# Substitutions in a minibinder against a Pseudoalteromonas Ig-like protein

The target is an Ig-like domain-containing protein from Pseudoalteromonas.

Target sequence: MKYTLAISALLASCATSAQVKVSVDPTECKQMGLYGEIAYEEAGVTNVSTTHELKLRCPIPNPNGKQFSSLEIWKNPHRTVYCSLVRRHWEHYANKPTLNVKDFTLSSYPGFLLQSVSASGIGGSDRDIGTAYHFECRIPAKSGNNQSYLGAYTYIFN

Starting binder: VDEFYWLDPNQEYSNPERNRLRDAARERWRRGDYSPFEFNGKTYTVVPSDDPDPDSPFMVRRLS

The predicted pose of the binder on its target:
Amino acid sequence: MKYTLAISALLASCATSAQVKVSVDPTECKQMGLYGEIAYEEAGVTNVSTTHELKLRCPIPNPNGKQFSSLEIWKNPHRTVYCSLVRRHWEHYANKPTLNVKDFTLSSYPGFLLQSVSASGIGGSDRDIGTAYHFECRIPAKSGNNQSYLGAYTYIFN
Amino acid sequence: VDEFYWLDPNQEYSNPERNRLRDAARERWRRGDYSPFEFNGKTYTVVPSDDPDPDSPFMVRRLS
């Protein structure tokens, strides 16, 4: 009586989670606040106001279950632009979300360049239900022919 | 290296140091005090916004 049962004791190795890497068109960015004047042009998103700074907010959809790792932005500012990576977290019974923020700048240089921004040190748990990400930049007013643009951006979760 | 902080006067940050820096900077901004100040061993100034947006009345720039 020979029954050979090959019982494979498989070690359940969870496959490593795949990276999420998504490129976003700048038409997804929105104007926040009352001042500045957003415009969507062939070169990218810009501020066409000559008198007011634009507060620009660009979404970073949370895939859940992965950690926000980095952001890559095509930029063409006419002067230094001040930006922040933002994690907003809503909790039950709270009146408003709490924020984790990592500040960064976009340096000016002739033409479009790709700039990488690490999300390291933003804080918080990236796996929490009720968490949303964006980045936000203050785009300067036009000055003569000088005008600041953002192009596409790519967000990365690991 | 220059650091700056976008500090929303109506937000609660998870980092309590950022909340305290925002509060200190807001009091200085309200009285028009743009002189350097010390906070946690670092030197900052208040930079008023050119835009009268009530959600963005100032920034804080690190000097050292």
């Amino acid at each position: 009586m020979k029954y050979t049962l090959a019982i494979s004791a498989l070690l359940a190795s969870c496959a490593t989670s795949a990276q999420v890497k998504v490129s976003v068109d700048p038409t997804e960015c929105k104007q926040m606040g009352l001042y500045g004047e957003i415009a969507y042009e062939e070169a990218g998103v810009t501020n066409v106001s000559t008198t007011h700074e634009l507060k620009l907010r660009c979404p970073i959809p949370n895939p859940n279950g992965k950690q926000f790792s980095s952001l890559e932005i095509w930029k063409n500012p006419h002067r230094t632009v001040y930006c922040s990576l933002v994690r907003r977290h809503w909790e039950h019974y709270a009146n408003k979300p709490t924020l984790n923020v990592k500040d960064f700048t976009l340096s000016s240089y002739p033409g479009f360049l790709l700039q990488s921004v690490s999300a390291s040190g933003i804080g918080g748990s990236d796996r929490d239900i009720g968490t949303a990400y964006h980045f936000e930049c203050r785009i300067p007013a036009k000055s003569g022919n000088n005008q600041s643009y953002l192009g596409a951006y790519t967000y990365i979760f690991n | 290296v220059d650091e700056f902080y976008w500090l929303d006067p109506n937000q609660e940050y998870s980092n309590p140091e950022r909340n305290r820096l925002r509060d200190a900077a807001r009091e200085r901004w309200r009285r028009g005090d743009y002189s350097p100040f010390e906070f946690n061993g670092k030197t900052y100034t208040v930079v008023p916004s050119d835009d009268p947006d009530p959600d963005s009345p100032f920034m804080v720039r690190r000097l050292s």

Every structure and binding outcome here comes from computer prediction, not measurement.

## 1. P57S

Problem: P57 sits in a loop of the starting binder, which has no reliable modelled pose. Before I order P57S, does it hurt predicted binding?

Solution: No, it helps greatly. S57 hydrogen-bonds to target K55, which proline's side chain cannot do, and serine may also free the loop to settle. This mutant becomes the current lead.

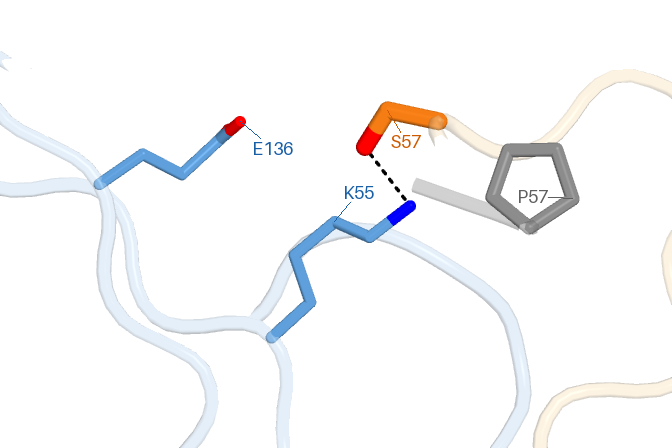
P57S near target K55 and E136, with the old binder overlaid on the new pose, the old side chain gray, the new one orange and target residues blue. Each close-up shows one of several predicted models, with close polar atoms joined by dashes; only those that persist from model to model count as bonds in the text.

## 2. Y5V

Problem: Y5, in the binder's first strand, only grazes target D103. How is predicted binding affected by Y5V?

Solution: Negatively. V5 also grazes D103, and the binder gains contacts elsewhere with target H52 and K55, so the contacts don't explain the decline. Y5 stays.

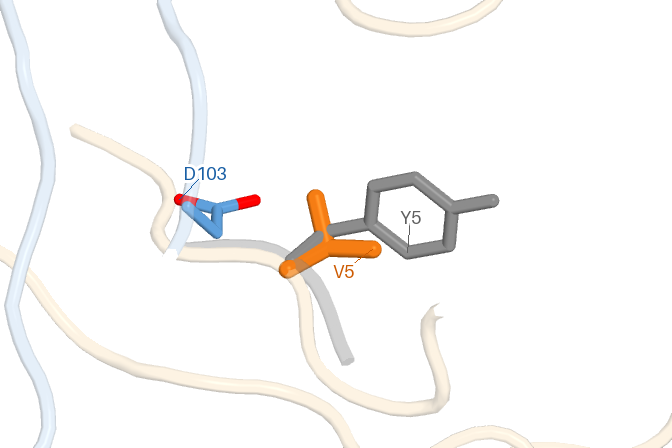
Y5V beside target D103.

## 3. Y5K and Q11R

Problem: Binder Y5 brushes target D103, and loop residue Q11 rests against target L99. True or false: Y5K with Q11R strengthens predicted binding.

Solution: True, it improves. K5 still only brushes D103, while R11 keeps the L99 contact and adds a salt bridge to target E136. Binder D50 now meets target H52, and target K55 trades a hydrogen bond with binder S56 for bonds to D51 and the S57 backbone. The E136 pairing is a plausible cause, but neither substitution is tested alone. Both join the current lead.

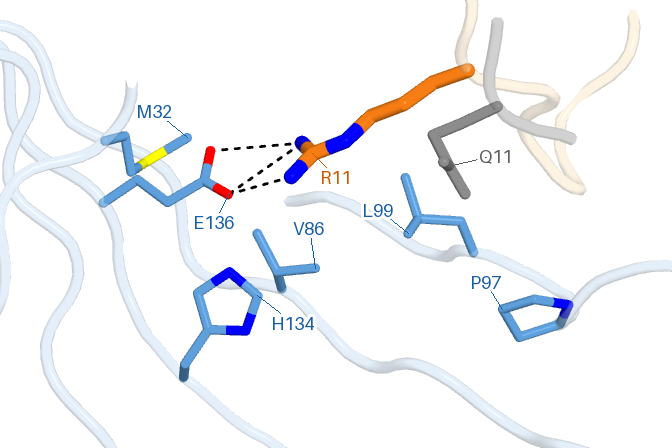
Q11R with target residues including L99, H134 and E136.

## 4. M59L

Problem: M59, in the binder's fourth strand, lies against target Y82 and R138. Is the M59L mutant predicted to bind more tightly than the current lead?

Solution: Yes, more tightly. L59 touches the same residues, and its branched, less flexible side chain may fit them more snugly. It is carried forward.

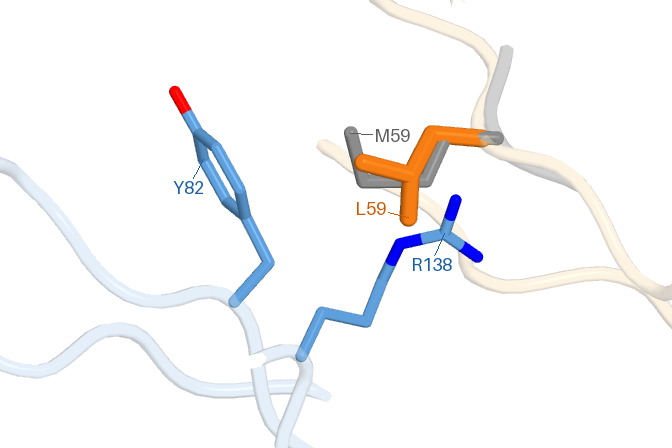
M59L beside target Y82 and R138.

## 5. R18K and S57I

Problem: Binder helix residue R18 leans on target V101 and forms a salt bridge with D103. Binder S57 hydrogen-bonds to target K55 through side chain and backbone. Is R18K with S57I harmful or helpful?

Solution: Very harmful, apparently, with no dependable pose predicted. Lysine keeps the charge but lacks arginine's broad bonding group, and isoleucine has no hydroxyl. Either could be responsible, and neither is kept.

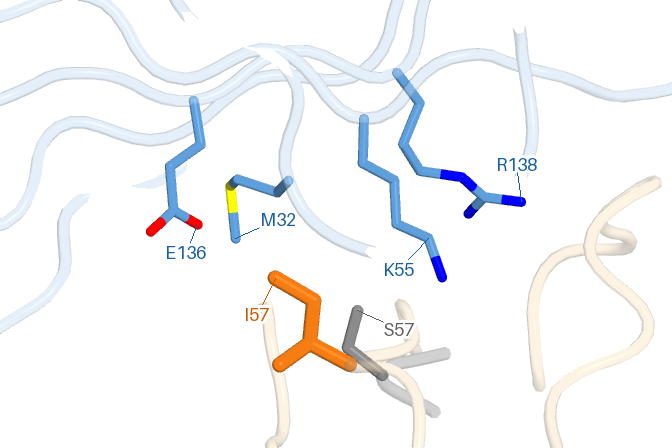
S57I near target M32, K55, E136 and R138.

## 6. W6Q

Problem: W6, in the binder's first strand, nestles against target K55, C83, E136, C137 and R138, and its backbone hydrogen-bonds to D103. Before W6Q goes on the order sheet, does it hurt predicted binding?

Solution: Yes, it suffers. Q6 keeps the backbone bond and hydrogen-bonds to target S84 and R138, but packs only against R138. Binder S57 gains bonds to R138 while losing its side-chain bond to K55. Polar contacts seem a poor replacement for the broad ring, so W6 stays.

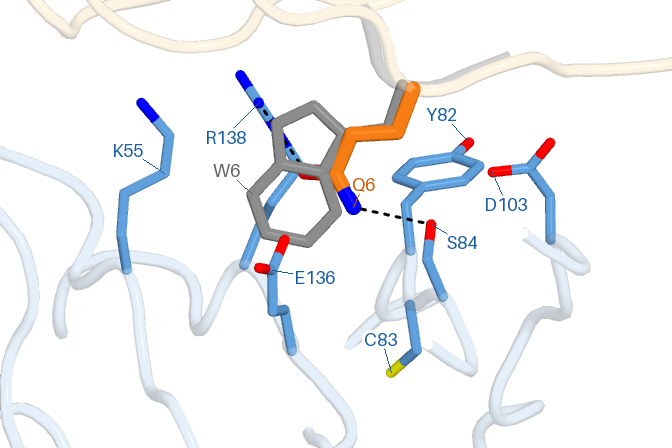
W6Q among target residues including K55, S84, D103 and R138.

## 7. F4Y

Problem: F4, in the binder's first strand, sits against target Y82. What does F4Y do to predicted binding?

Solution: It weakens it. Y4 still meets Y82, but the backbone hydrogen bond between binder E12 and target L99 disappears. The added hydroxyl may nudge the binder out of position. F4 stays.

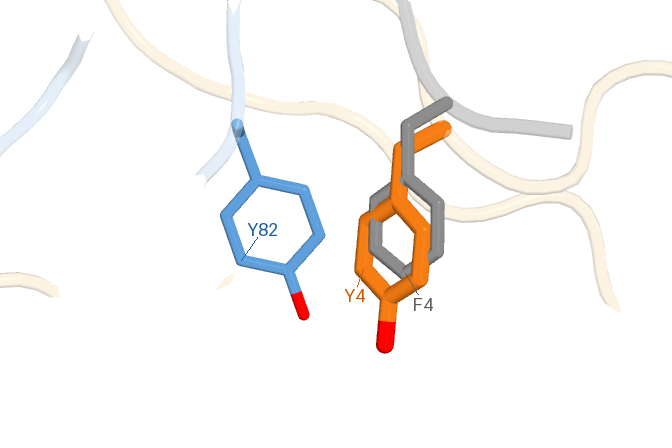
F4Y beside target Y82.

## 8. K5R

Problem: Binder K5 makes only glancing contact with target D103. True or false: K5R strengthens predicted binding.

Solution: False; it gets far weaker, and no trustworthy pose emerges. The charge is unchanged, and lysine's faint contact offers no explanation for so large a loss. K5 remains.

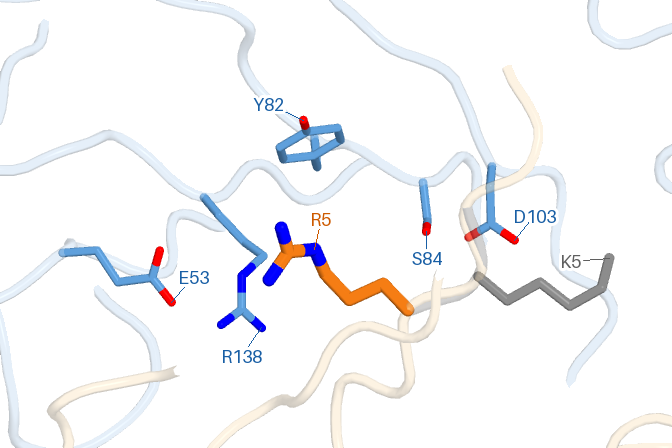
K5R overlaid on the current lead's pose, near target residues including Y82, D103 and R138.

## 9. S56Y

Problem: Binder loop residue S56 hardly reaches target K55. Is the S56Y mutant expected to bind more tightly than the current lead?

Solution: No, more weakly. Y56 packs against target Y35 and K55, and binder D50 gains a salt bridge to target R79. However, K55 loses its salt bridge to binder D51 and its bond to the S57 backbone, and binder P52 leaves Y35. The ring probably displaces useful neighbors, so S56 stays.

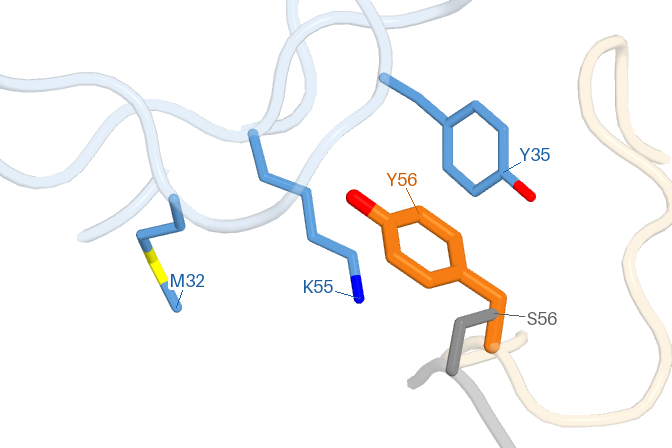
S56Y near target M32, Y35 and K55.

## 10. W6N

Problem: Binder W6 spans target K55, C83, E136, C137 and R138, with a backbone bond to D103. Is W6N harmful or helpful to predicted binding?

Solution: Harmful, apparently. N6 retains only the backbone bond. Binder S57 loses its side-chain bond to K55 and gains a backbone bond to R138. Like glutamine, asparagine seems unable to cover the ring's footprint. W6 is retained.

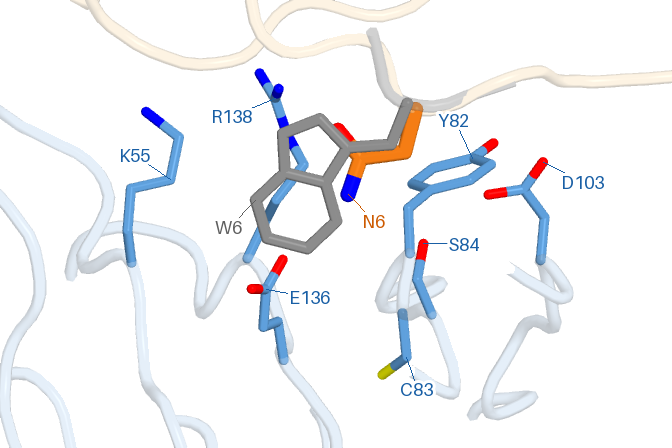
W6N among target residues including K55, C83, D103 and R138.

## 11. W29Y

Problem: W29, in the binder's helix, has no lasting contact with the target. Before I order W29Y, will it hurt predicted binding?

Solution: No, it actually helps. Y29 has no lasting contact either, and binder S57 loses its hydrogen bonds to target K55. The contacts don't account for the gain, which may arise within the binder's own fold. Y29 enters the current lead.

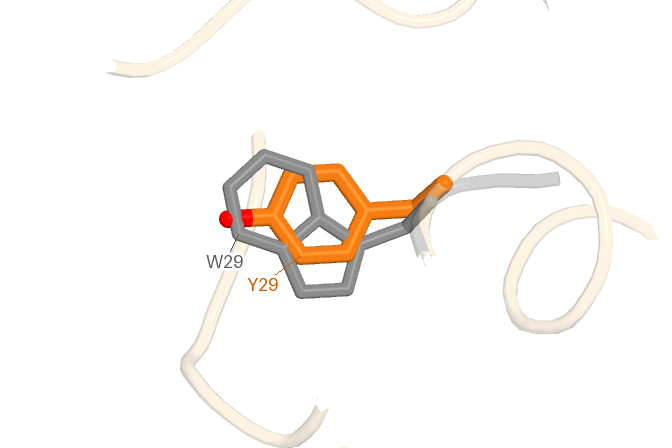
W29Y, with no target residue near enough to draw.

## 12. R18Q and L59Y

Problem: Binder R18 touches target V101 and pairs with D103, while binder L59 rests on target Y82 and R138. How does predicted binding respond to R18Q with L59Y?

Solution: Very negatively, leaving no credible pose. Glutamine cannot form the salt bridge, and tyrosine may be too bulky for leucine's place. Their effects cannot be separated, and both are dropped.

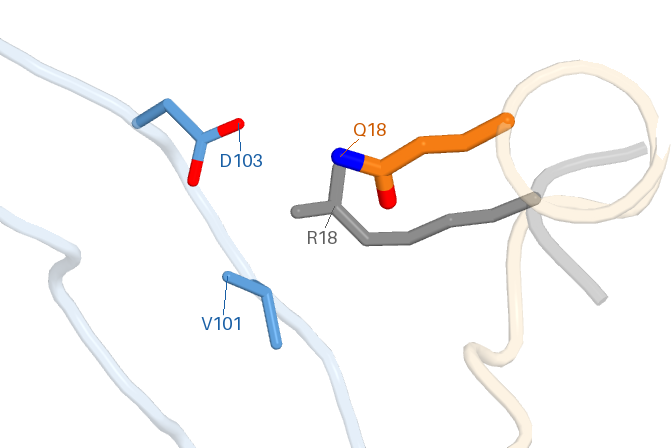
R18Q beside target V101 and D103.

## 13. S14T and S49Y

Problem: Binder loop residue S14 hydrogen-bonds to target N100 and the L99 backbone. S49, in another binder loop, skims target E53 and R138. True or false: S14T with S49Y strengthens predicted binding.

Solution: False; it weakens. T14 keeps serine's bonds and packs against target T98 and N100, while Y49 lies against E53 and K55. Binder E12 reaches T98 and S57 regains its bonds to K55, but binder D50 loses its hold on target H52 and the E53 backbone. That loss may outweigh the gains, though neither substitution can be singled out. Both serines stay.

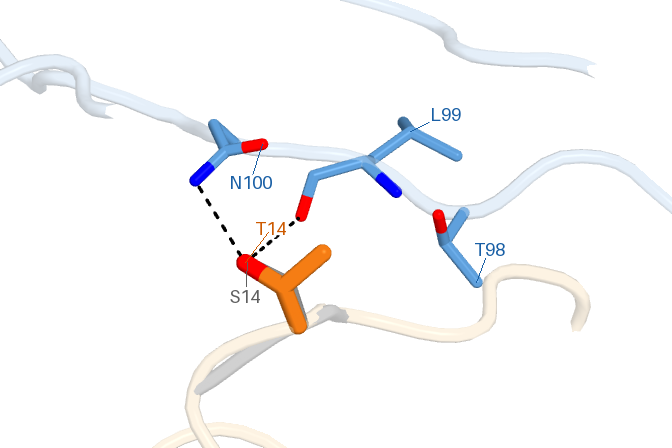
S14T beside target T98, L99 and N100.

## 14. P52D

Problem: Binder loop residue P52 sits against target Y35. Does the P52D mutant bind more tightly than the current lead in the prediction?

Solution: No, it binds more weakly. D52 scarcely touches Y35, although binder W6 gains contact with target Y82 and the S57 backbone bonds to target K55. Proline's nonpolar ring likely suits an aromatic partner better than a carboxylate does. P52 stays.

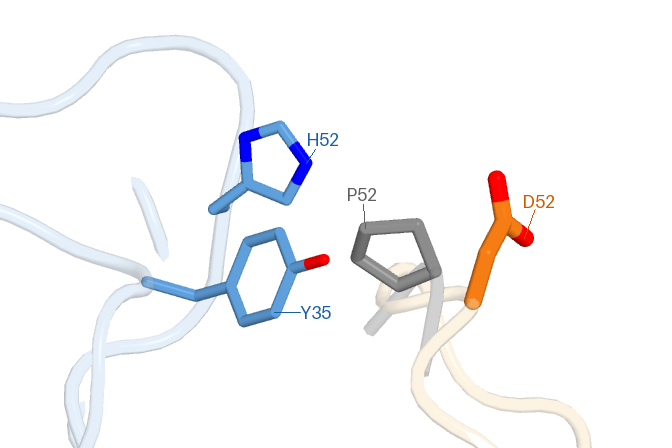
P52D near target Y35 and H52.

## 15. W6R

Problem: Binder W6 covers target K55, C83, E136, C137 and R138 and bonds to D103 through its backbone. Does W6R harm or help predicted binding?

Solution: It harms it greatly. R6 packs against target Y82 and C83, hydrogen-bonds to S84 and forms a salt bridge with E136. Yet the D103 bond and most of the original packing vanish, and binder D50 releases target H52 and E53. A charge pair apparently cannot replace the ring, and nearby target K55 and R138 may repel arginine. W6 stays.

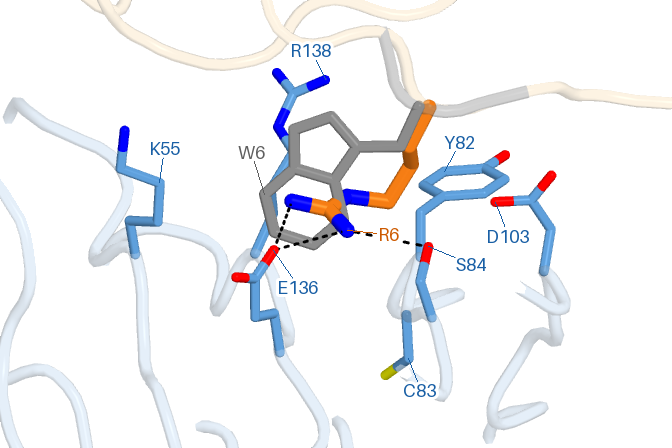
W6R among target residues including Y82, C83, S84 and E136.

## 16. N10F and E12D

Problem: In a binder loop, N10 just brushes target K96, and E12 shares a backbone hydrogen bond with target L99. Before I order N10F with E12D, does the pair hurt predicted binding?

Solution: Yes, severely, and no convincing pose remains. Either substitution could reshape the loop that aligns with L99, but the cause is unresolved. Neither is kept.

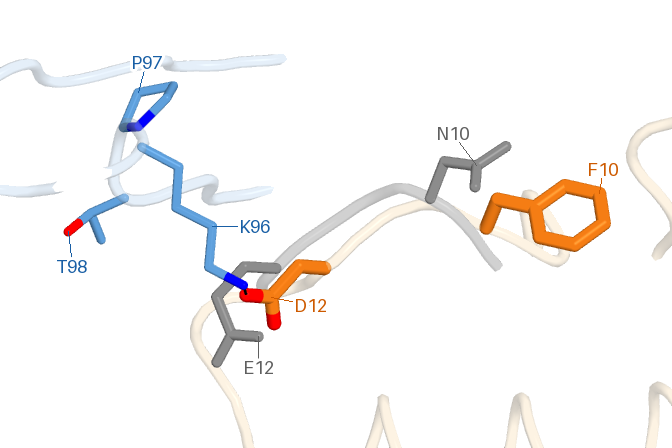
N10F and E12D near target K96, P97 and T98.

## What this target wants from a binder

The best design overall is mutant 11, carrying Y5K, Q11R, W29Y, S57 in place of P57, and M59L. It has a confidently modelled interface and is predicted to bind far better than the start.

Final binder: VDEFKWLDPNREYSNPERNRLRDAARERYRRGDYSPFEFNGKTYTVVPSDDPDPDSSFLVRRLS

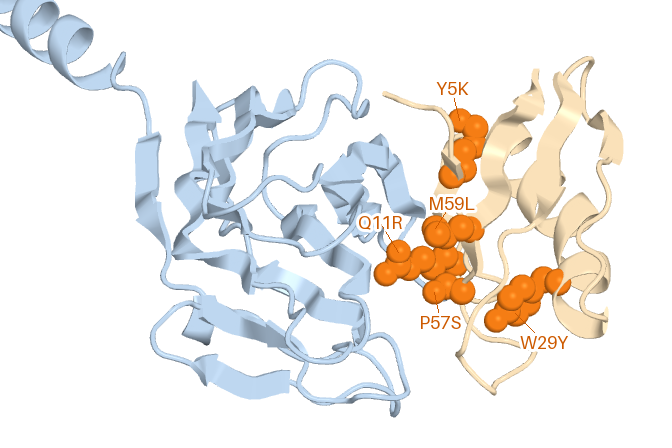
The final complex, with the target pale blue, the binder pale orange and side chains that differ from the start as orange spheres.

The predictions favor a nonpolar center on the binder's strands: tryptophan at 6 across target K55, C83 and E136 through R138, phenylalanine at 4 against Y82 and D103 through T105, and leucine at 59 against Y82 and R138.

Around it, the modelled binder's E12 and S14 pair backbones with target L99, and Y13 covers L99 and V101. Complementary charges join binder R11 to target E136, R18 to D103 and D51 to K55. Binder D50 holds target H52 and the E53 backbone, and P52 supplies a ring against target Y35. Serine at binder 57 and tyrosine at 29 are favored too, although neither has a steady final contact.

The predictions disfavor polar or charged replacements for binder W6, tyrosine at 4 or 56, aspartate at 52, and valine or arginine at 5. Both mutants that replace R18 fare much worse, though each carries another substitution. Above all, the predictions discourage adding contacts at the expense of established ones.